# Minibinder mutations against an Immunity protein 35 domain

The target is an Immunity protein 35 domain-containing protein from Chryseobacterium.

Target sequence: MLSNIEIISVAKDYIKKLSQKWEIELTIAEERSIQKEYGMVFYFNSKKFVEDKIEKAKLIGCSPFLVENKTGKIVVFGTNRSIDYYIQEYEAGRWPDITRLSDLE

Starting binder sequence: SEEETDENLTEEEKAAILTRAMKKALKLNRALFNKEASLRSIRRGARRLYRFLKRKFPNARGNPDLDNVVSTLLSILRVIKQQ

This is the structural model for those sequences.
């Protein structure tokens, strides 16, 4: 089982990889992180928005994600429902599912 | 169908398509927040890209790159609807 330090490291490595793909500097909004018994949920956005509060740098589709503490696996949620919805669906074993695109409409 | 769906694509091909799609979605995000284009133009671009991804990736099964692009496009459309 991964420690919280290891979970945070996995999350930061994921964001570093996204930053390279998107060619935008991204960072985790660490104050928004949610501890669960099975892992930790992270929020992120552009570094300019998170750290410097530059509203025009805000990215509006940065899906929060879970790092599972047993595996280090990344589970991406969505932004069109509350975080409680995605957590409930994940805990029920329904997230992710085959109808994800239609569910986001 | 004249184009392959995700069932016939390599992981490298999927990654390339989704990276290009994400860059397009990020341009729409910037245009929305910086008022660089009309809301109608941004909405049309977002809907076109969303329909392309739905057609290309009909079996969305928790691919994180697809999920991030789709979430961005739907968030753009929701913000525009609230105007």
């Amino acid at each position: 089982m991964l420690s919280n330090i290891e979970i945070i490291s996995v999350a930061k490595d994921y964001i570093k990889k996204l930053s390279q793909k998107w060619e935008i500097e991204l960072t985790i909004a660490e104050e928004r992180s949610i501890q669960k018994e099975y892992g930790m949920v992270f929020y992120f956005n552009s570094k300019k928005f998170v750290e410097d509060k530059i509203e025009k740098a805000k990215l509006i589709g940065c899906s929060p994600f879970l790092v599972e503490n047993k595996t280090g696996k990344i589970v991406v949620f969505g932004t069109n429902r509350s975080i409680d919805y995605y957590i409930q669906e994940y805990e029920a074993g329904r997230w992710p599912d085959i109808t994800r695109l239609s569910d986001l409409e | 169908s004249e184009e392959e769906t995700d069932e016939n694509l390599t992981e490298e091909e999927k990654a390339a398509i989704l990276t290009r799609a994400m860059k397009k979605a990020l341009k729409l995000n910037r245009a929305l927040f910086n008022k660089e284009a009309s809301l109608r133009s941004i909405r049309r671009g977002a809907r076109r890209l969303y329909r392309f991804l739905k057609r290309k990736f009909p079996n969305a099964r928790g691919n994180p790159d697809l999920d991030n692009v789709v979430s961005t496009l739907l968030s753009i459309l929701r913000v525009i609807k609230q105007q």

All structures and binding changes are computed predictions, not measurements.

## N to Q at position 29 and S to F at position 75

In the starting binder, the initial working design, N29 on helix 1 hydrogen-bonds to the backbone of target K58 and I60, and S75 on helix 3 to target I60 and T79. With both mutated, predicted binding deteriorates sharply. No reliable pose emerges, so neither mutation can be singled out.

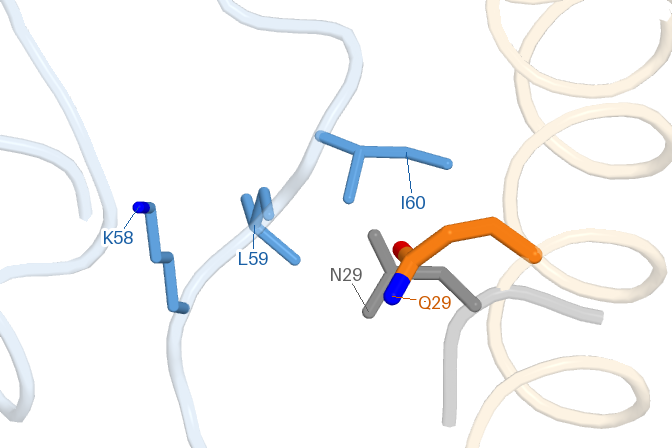
N to Q at position 29, with the old side chain gray, the new one orange and target K58, L59 and I60 blue. These views use one predicted model apiece and draw its polar contacts as dashes; the text follows the consensus of the predictions, so the two can differ.

## L to W at position 26

Binder L26, on helix 1, rests against target W22, I24 and L59. The variant behaves as a compromised binder in the model. W26 retains target I24 and L59 but not W22, and binder N29 loses its bond to target K58, suggesting that the bulky ring disturbs the local fit.

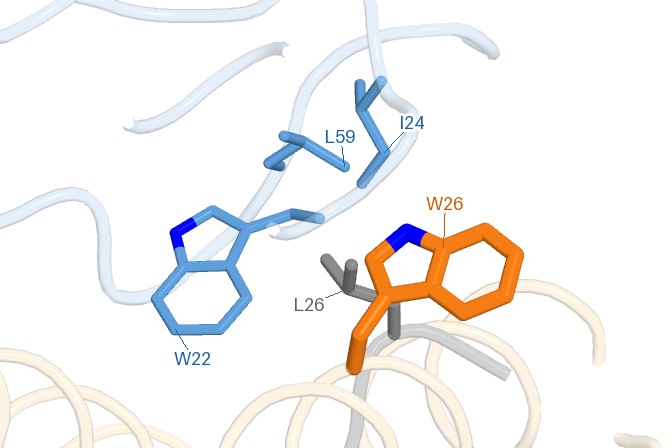
L to W at position 26, beside target W22, I24 and L59.

## F to V at position 33

Binder F33, on helix 1, lies against target K58 and I60. With valine, the binder is predicted to bind more avidly, and this becomes the working design. V33 touches target K56 and I60, where a compact hydrophobic group may fit more easily than a ring.

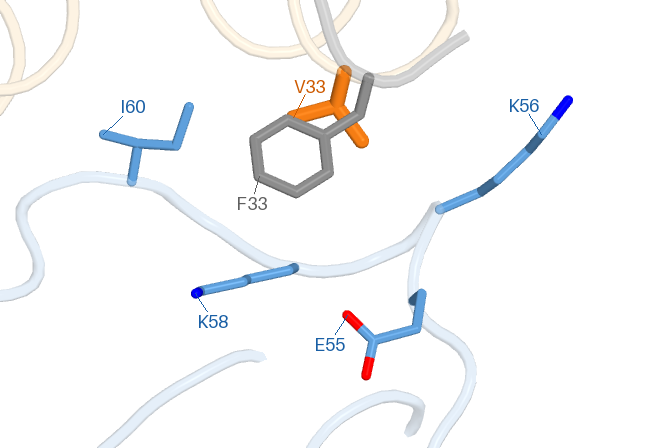
F to V at position 33, beside target K56, K58 and I60.

## K to R at position 23

Binder K23, on helix 1, forms a salt bridge with target E23. The mutation has a neutral influence on predicted binding and is not kept. R23 adds a bond to the backbone of target K21, but the preserved charge pair may be what matters.

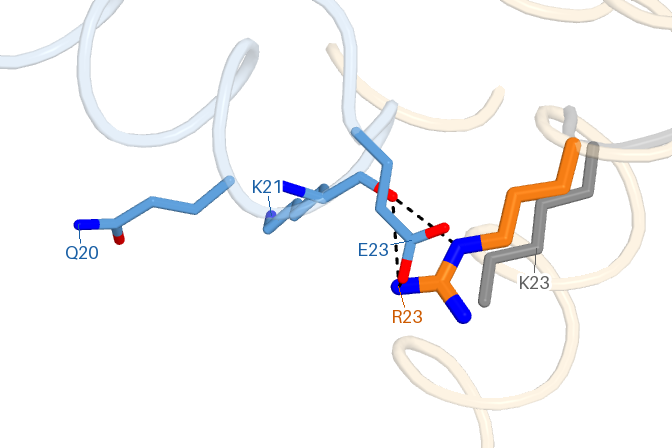
K to R at position 23, beside target K21 and E23.

## D to N at position 65 and N to I at position 68

On binder helix 3, D65 forms a salt bridge with target K21, while N68 hydrogen-bonds to target Y14 and touches W22. With both mutations, the complex is expected to be far less stable. N65 only grazes the target, and I68 meets target W22 and F44 without bonding to Y14. Either lost polar interaction could be responsible.

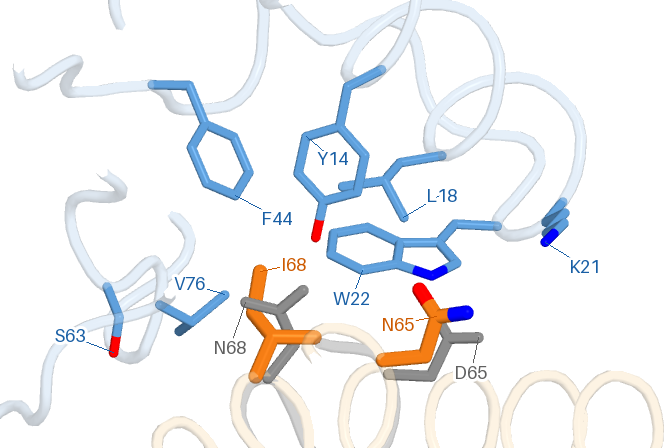
D to N at position 65 and N to I at position 68, beside target Y14, K21, W22 and F44.

## S to T at position 75

Binder S75 touches target I60 and hydrogen-bonds to T79. Predicted binding holds steady versus the working design, so serine stays. T75 keeps both interactions and also reaches target G61; its hydroxyl probably does the same job.

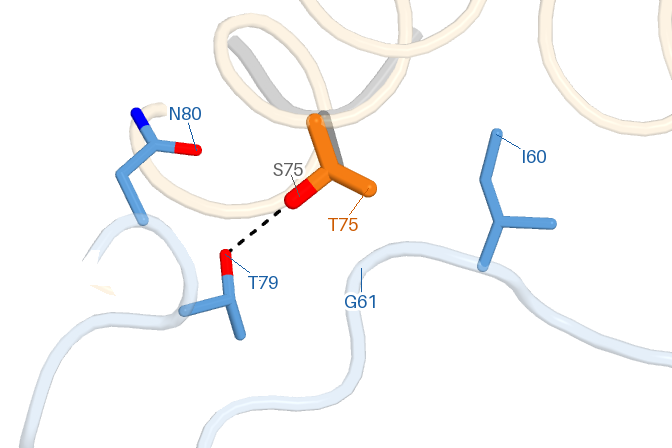
S to T at position 75, beside target I60, G61 and T79.

## L to Y at position 74

Binder L74, on helix 3, contacts target L104 and E105. The variant is modelled as equivalent to the working design and is set aside. Y74 keeps target L104 and exchanges E105 for N80, apparently an even trade.

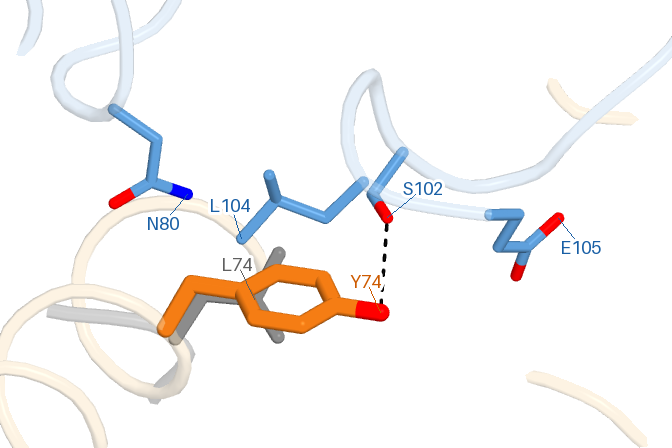
L to Y at position 74, beside target N80, L104 and E105.

## S to L at position 75

Binder S75 sits against target I60, with its hydroxyl bonded to T79. With leucine, the binder is expected to bind far less avidly. L75 touches target I60 and G61, as threonine does, but lacks the bond to T79. The site therefore seems to need a hydroxyl, a small side chain or both.

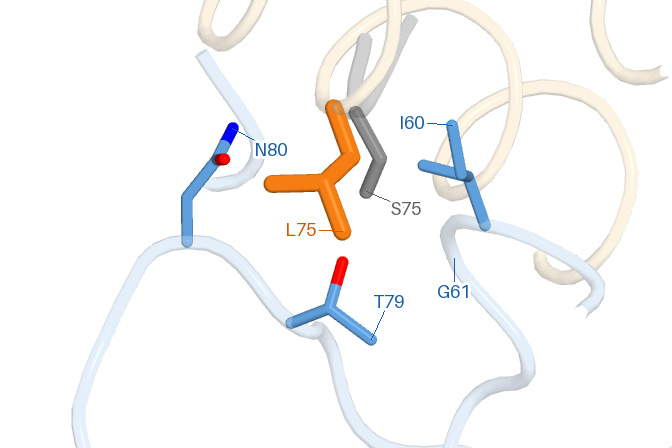
S to L at position 75, beside target I60, G61 and T79.

## N to I at position 29

Binder N29 bonds to the backbone of target K58 and I60 and leans on L59 and I60. Isoleucine here strongly disfavors predicted binding. I29 retains only packing with target I60, and binder V33 and N34 lose target K56. The amide probably anchors helix 1 to this target loop in a way a hydrocarbon cannot.

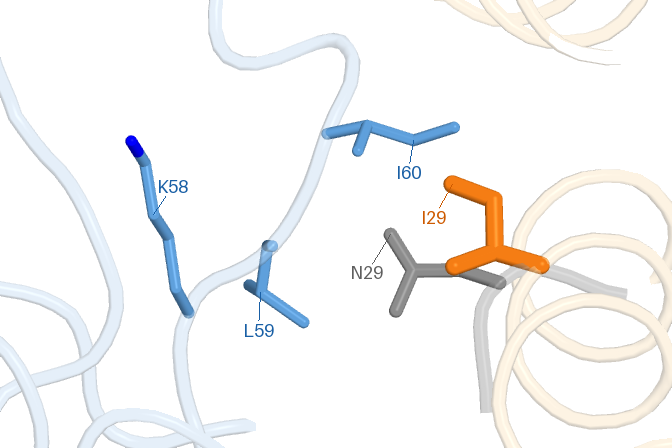
N to I at position 29, beside target K58, L59 and I60.

## P to I at position 58

P58, in a binder loop, only brushes target I98. With isoleucine, the complex is predicted to be about as stable as before, and proline stays. I58 makes no persistent target contact, suggesting a peripheral position.

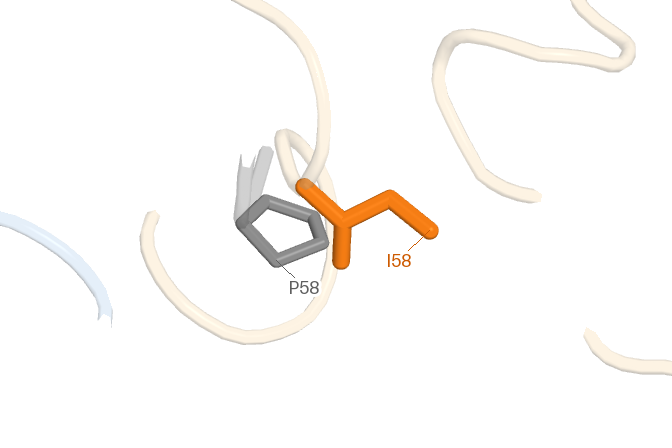
P to I at position 58, with no target residue near enough to show.

## R to E at position 61 and D to L at position 65

Binder loop residue R61 contacts target W95, D97, I98 and L101, while binder D65 pairs with target K21. Computed binding deteriorates greatly versus the working design. The binder cannot be placed with confidence. A negative charge near target D97 and removal of the salt bridge are both plausible causes.

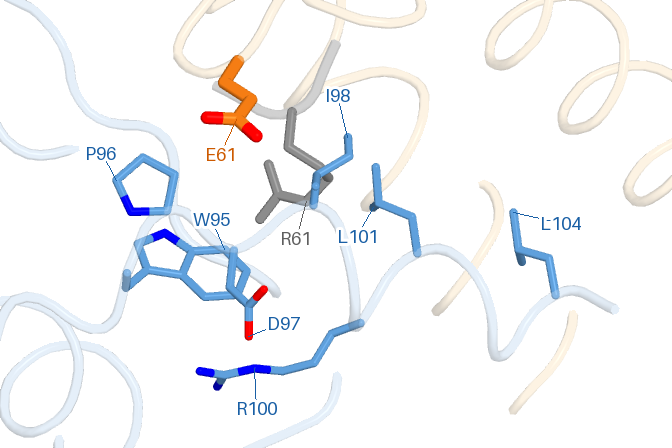
R to E at position 61, beside target W95, D97, I98 and L101.

## P to V at position 64

Binder P64, early in helix 3, touches target Y14 and V76. In the model, the variant behaves like the working design and is not retained. V64 keeps both contacts and adds target I74, which apparently contributes little.

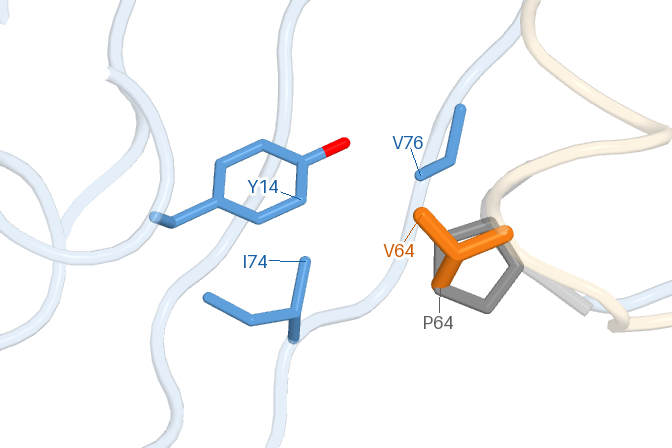
P to V at position 64, beside target Y14, I74 and V76.

## V to I at position 70

Binder V70, on helix 3, nestles against target L101 and L104. With isoleucine, the binder is expected to bind much as before, so valine remains. I70 meets the same leucines, which seem to accept either branched side chain.

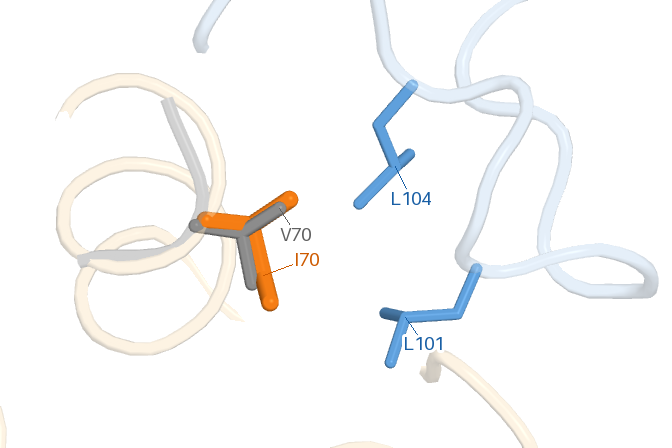
V to I at position 70, beside target L101 and L104.

## P to D at position 64 and N to M at position 68

Binder P64 contacts target Y14 and V76, while binder N68 bonds to target Y14 and touches W22. Together, the mutations favor predicted binding, and both enter the working design. D64 touches only target V76, whereas M68 spreads across target Y14, W22, F44, S63 and V76. Flexible methionine plausibly fills this largely hydrophobic pocket better, although its effect is not separated from that of D64.

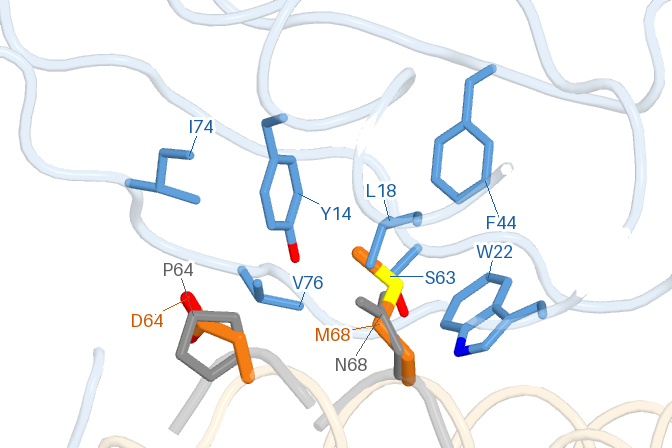
P to D at position 64 and N to M at position 68, beside target Y14, W22, F44 and V76.

## M to Q at position 22

Binder M22, on helix 1, lies against target W22. If the binder acquires glutamine, the modelled complex is much less stable. Q22 still touches that tryptophan, but binder T19, K23 and L26 lose contact with target K21, W22 and L59, respectively. Other contacts form, so these losses are an incomplete explanation; a polar amide may suit the aromatic ring less well than methionine does.

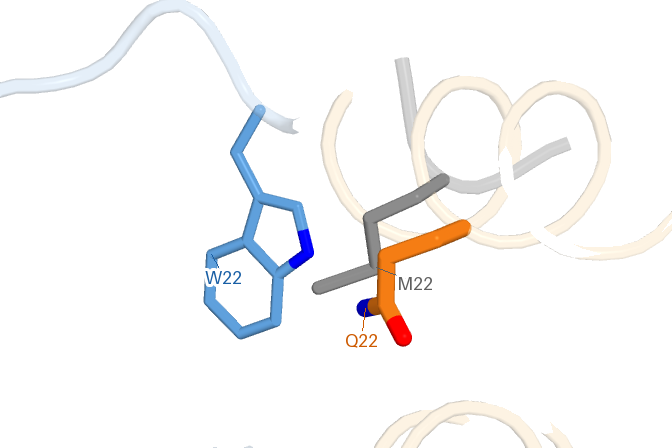
M to Q at position 22, beside target W22.

## R to E at position 61 and M to N at position 68

Binder R61 now bonds to the backbone of target D97, I98 and R100, and binder M68 occupies the aromatic pocket. Predicted binding deteriorates versus the working design. E61 touches only target I98, while N68 regains the bond to target Y14 but gives up F44, S63 and V76. Lost backbone bonds and reduced packing could each contribute.

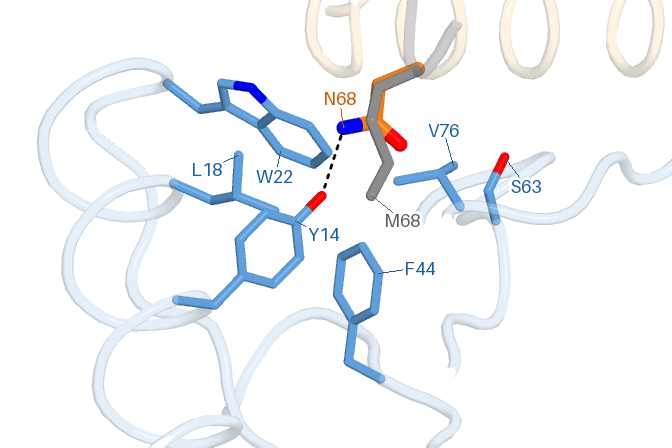
M to N at position 68, beside target Y14, W22, F44 and V76.

## D to Q at position 67

Binder D67, on helix 3, touches target L104. The variant behaves as an improved binder in the model and becomes the working design. Q67 keeps that contact, rests on target V76 and hydrogen-bonds to the backbone of V76 and F77. Glutamine is longer and can donate hydrogen bonds, which probably helps it engage this backbone. Elsewhere, binder A60 gains a backbone bond to target T99, while binder S71 loses bonds to target G61 and T79.

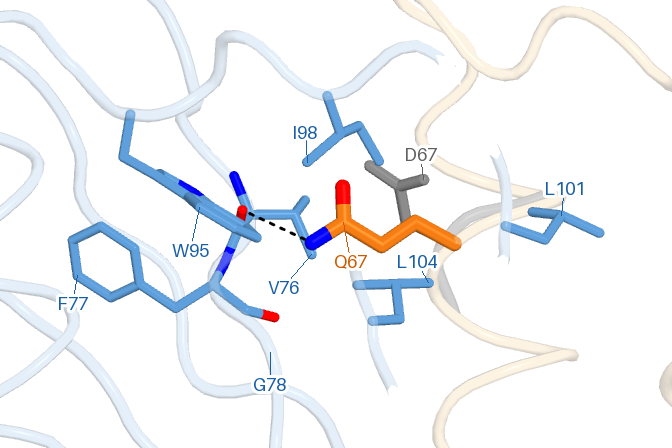
D to Q at position 67, beside target V76, F77 and L104.

## L to I at position 32

Binder L32, on helix 1, contacts target I60. With isoleucine, the binder is predicted to bind about as before, and leucine stays. I32 keeps the contact. Binder Q67 loses its bonds to the target backbone, perhaps offset by new contacts from binder T72 and I76 to target G61 and I60.

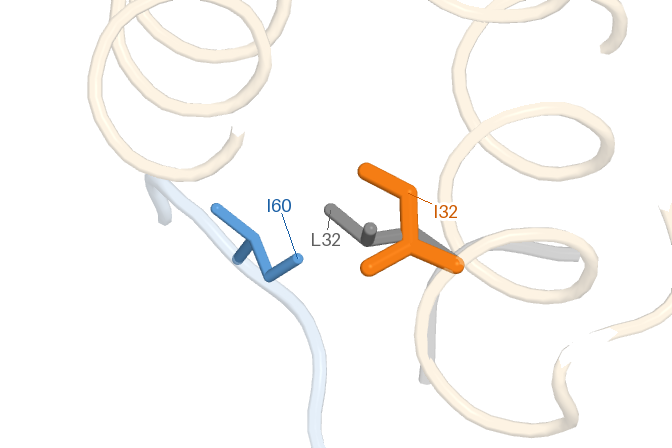
L to I at position 32, beside target I60.

## The final design and what the target wants

The best design carries F to V at position 33, P to D at position 64, D to Q at position 67 and N to M at position 68. It is predicted to bind far better than the starting binder, with a confidently modelled interface.

Final binder sequence: SEEETDENLTEEEKAAILTRAMKKALKLNRALVNKEASLRSIRRGARRLYRFLKRKFPNARGNDDLQMVVSTLLSILRVIKQQ

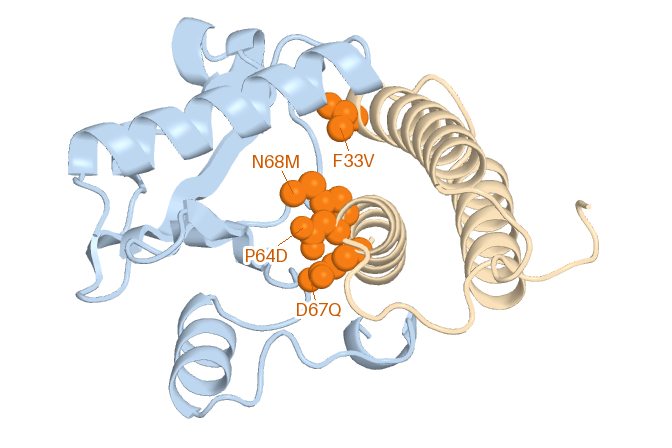
The final complex, with the target pale blue, the binder pale orange and side chains that differ from the start as orange spheres.

On binder helix 1, the predictions favor methionine at 22 against target W22, asparagine at 29 to bond with the backbone of target K58 and I60, and aliphatic residues at 26 and 33. On helix 3, they favor glutamine at 67 to reach the backbone of target V76 and F77, and serine or threonine at 75 to bond with target T79.

Evidence from paired mutations is less certain. It supports methionine at binder position 68 in the pocket around target Y14, W22 and F44, together with aspartate at 64. It also supports keeping binder R61 near target D97 and binder D65 opposite target K21.

Binder positions 23, 32, 58, 70 and 74 tolerate the mutations tried without predicted gain. The predictions argue against bulky aromatics at 26 and 33, a polar amide at 22, and hydrophobic replacements for the hydrogen-bonding side chains at 29 and 75.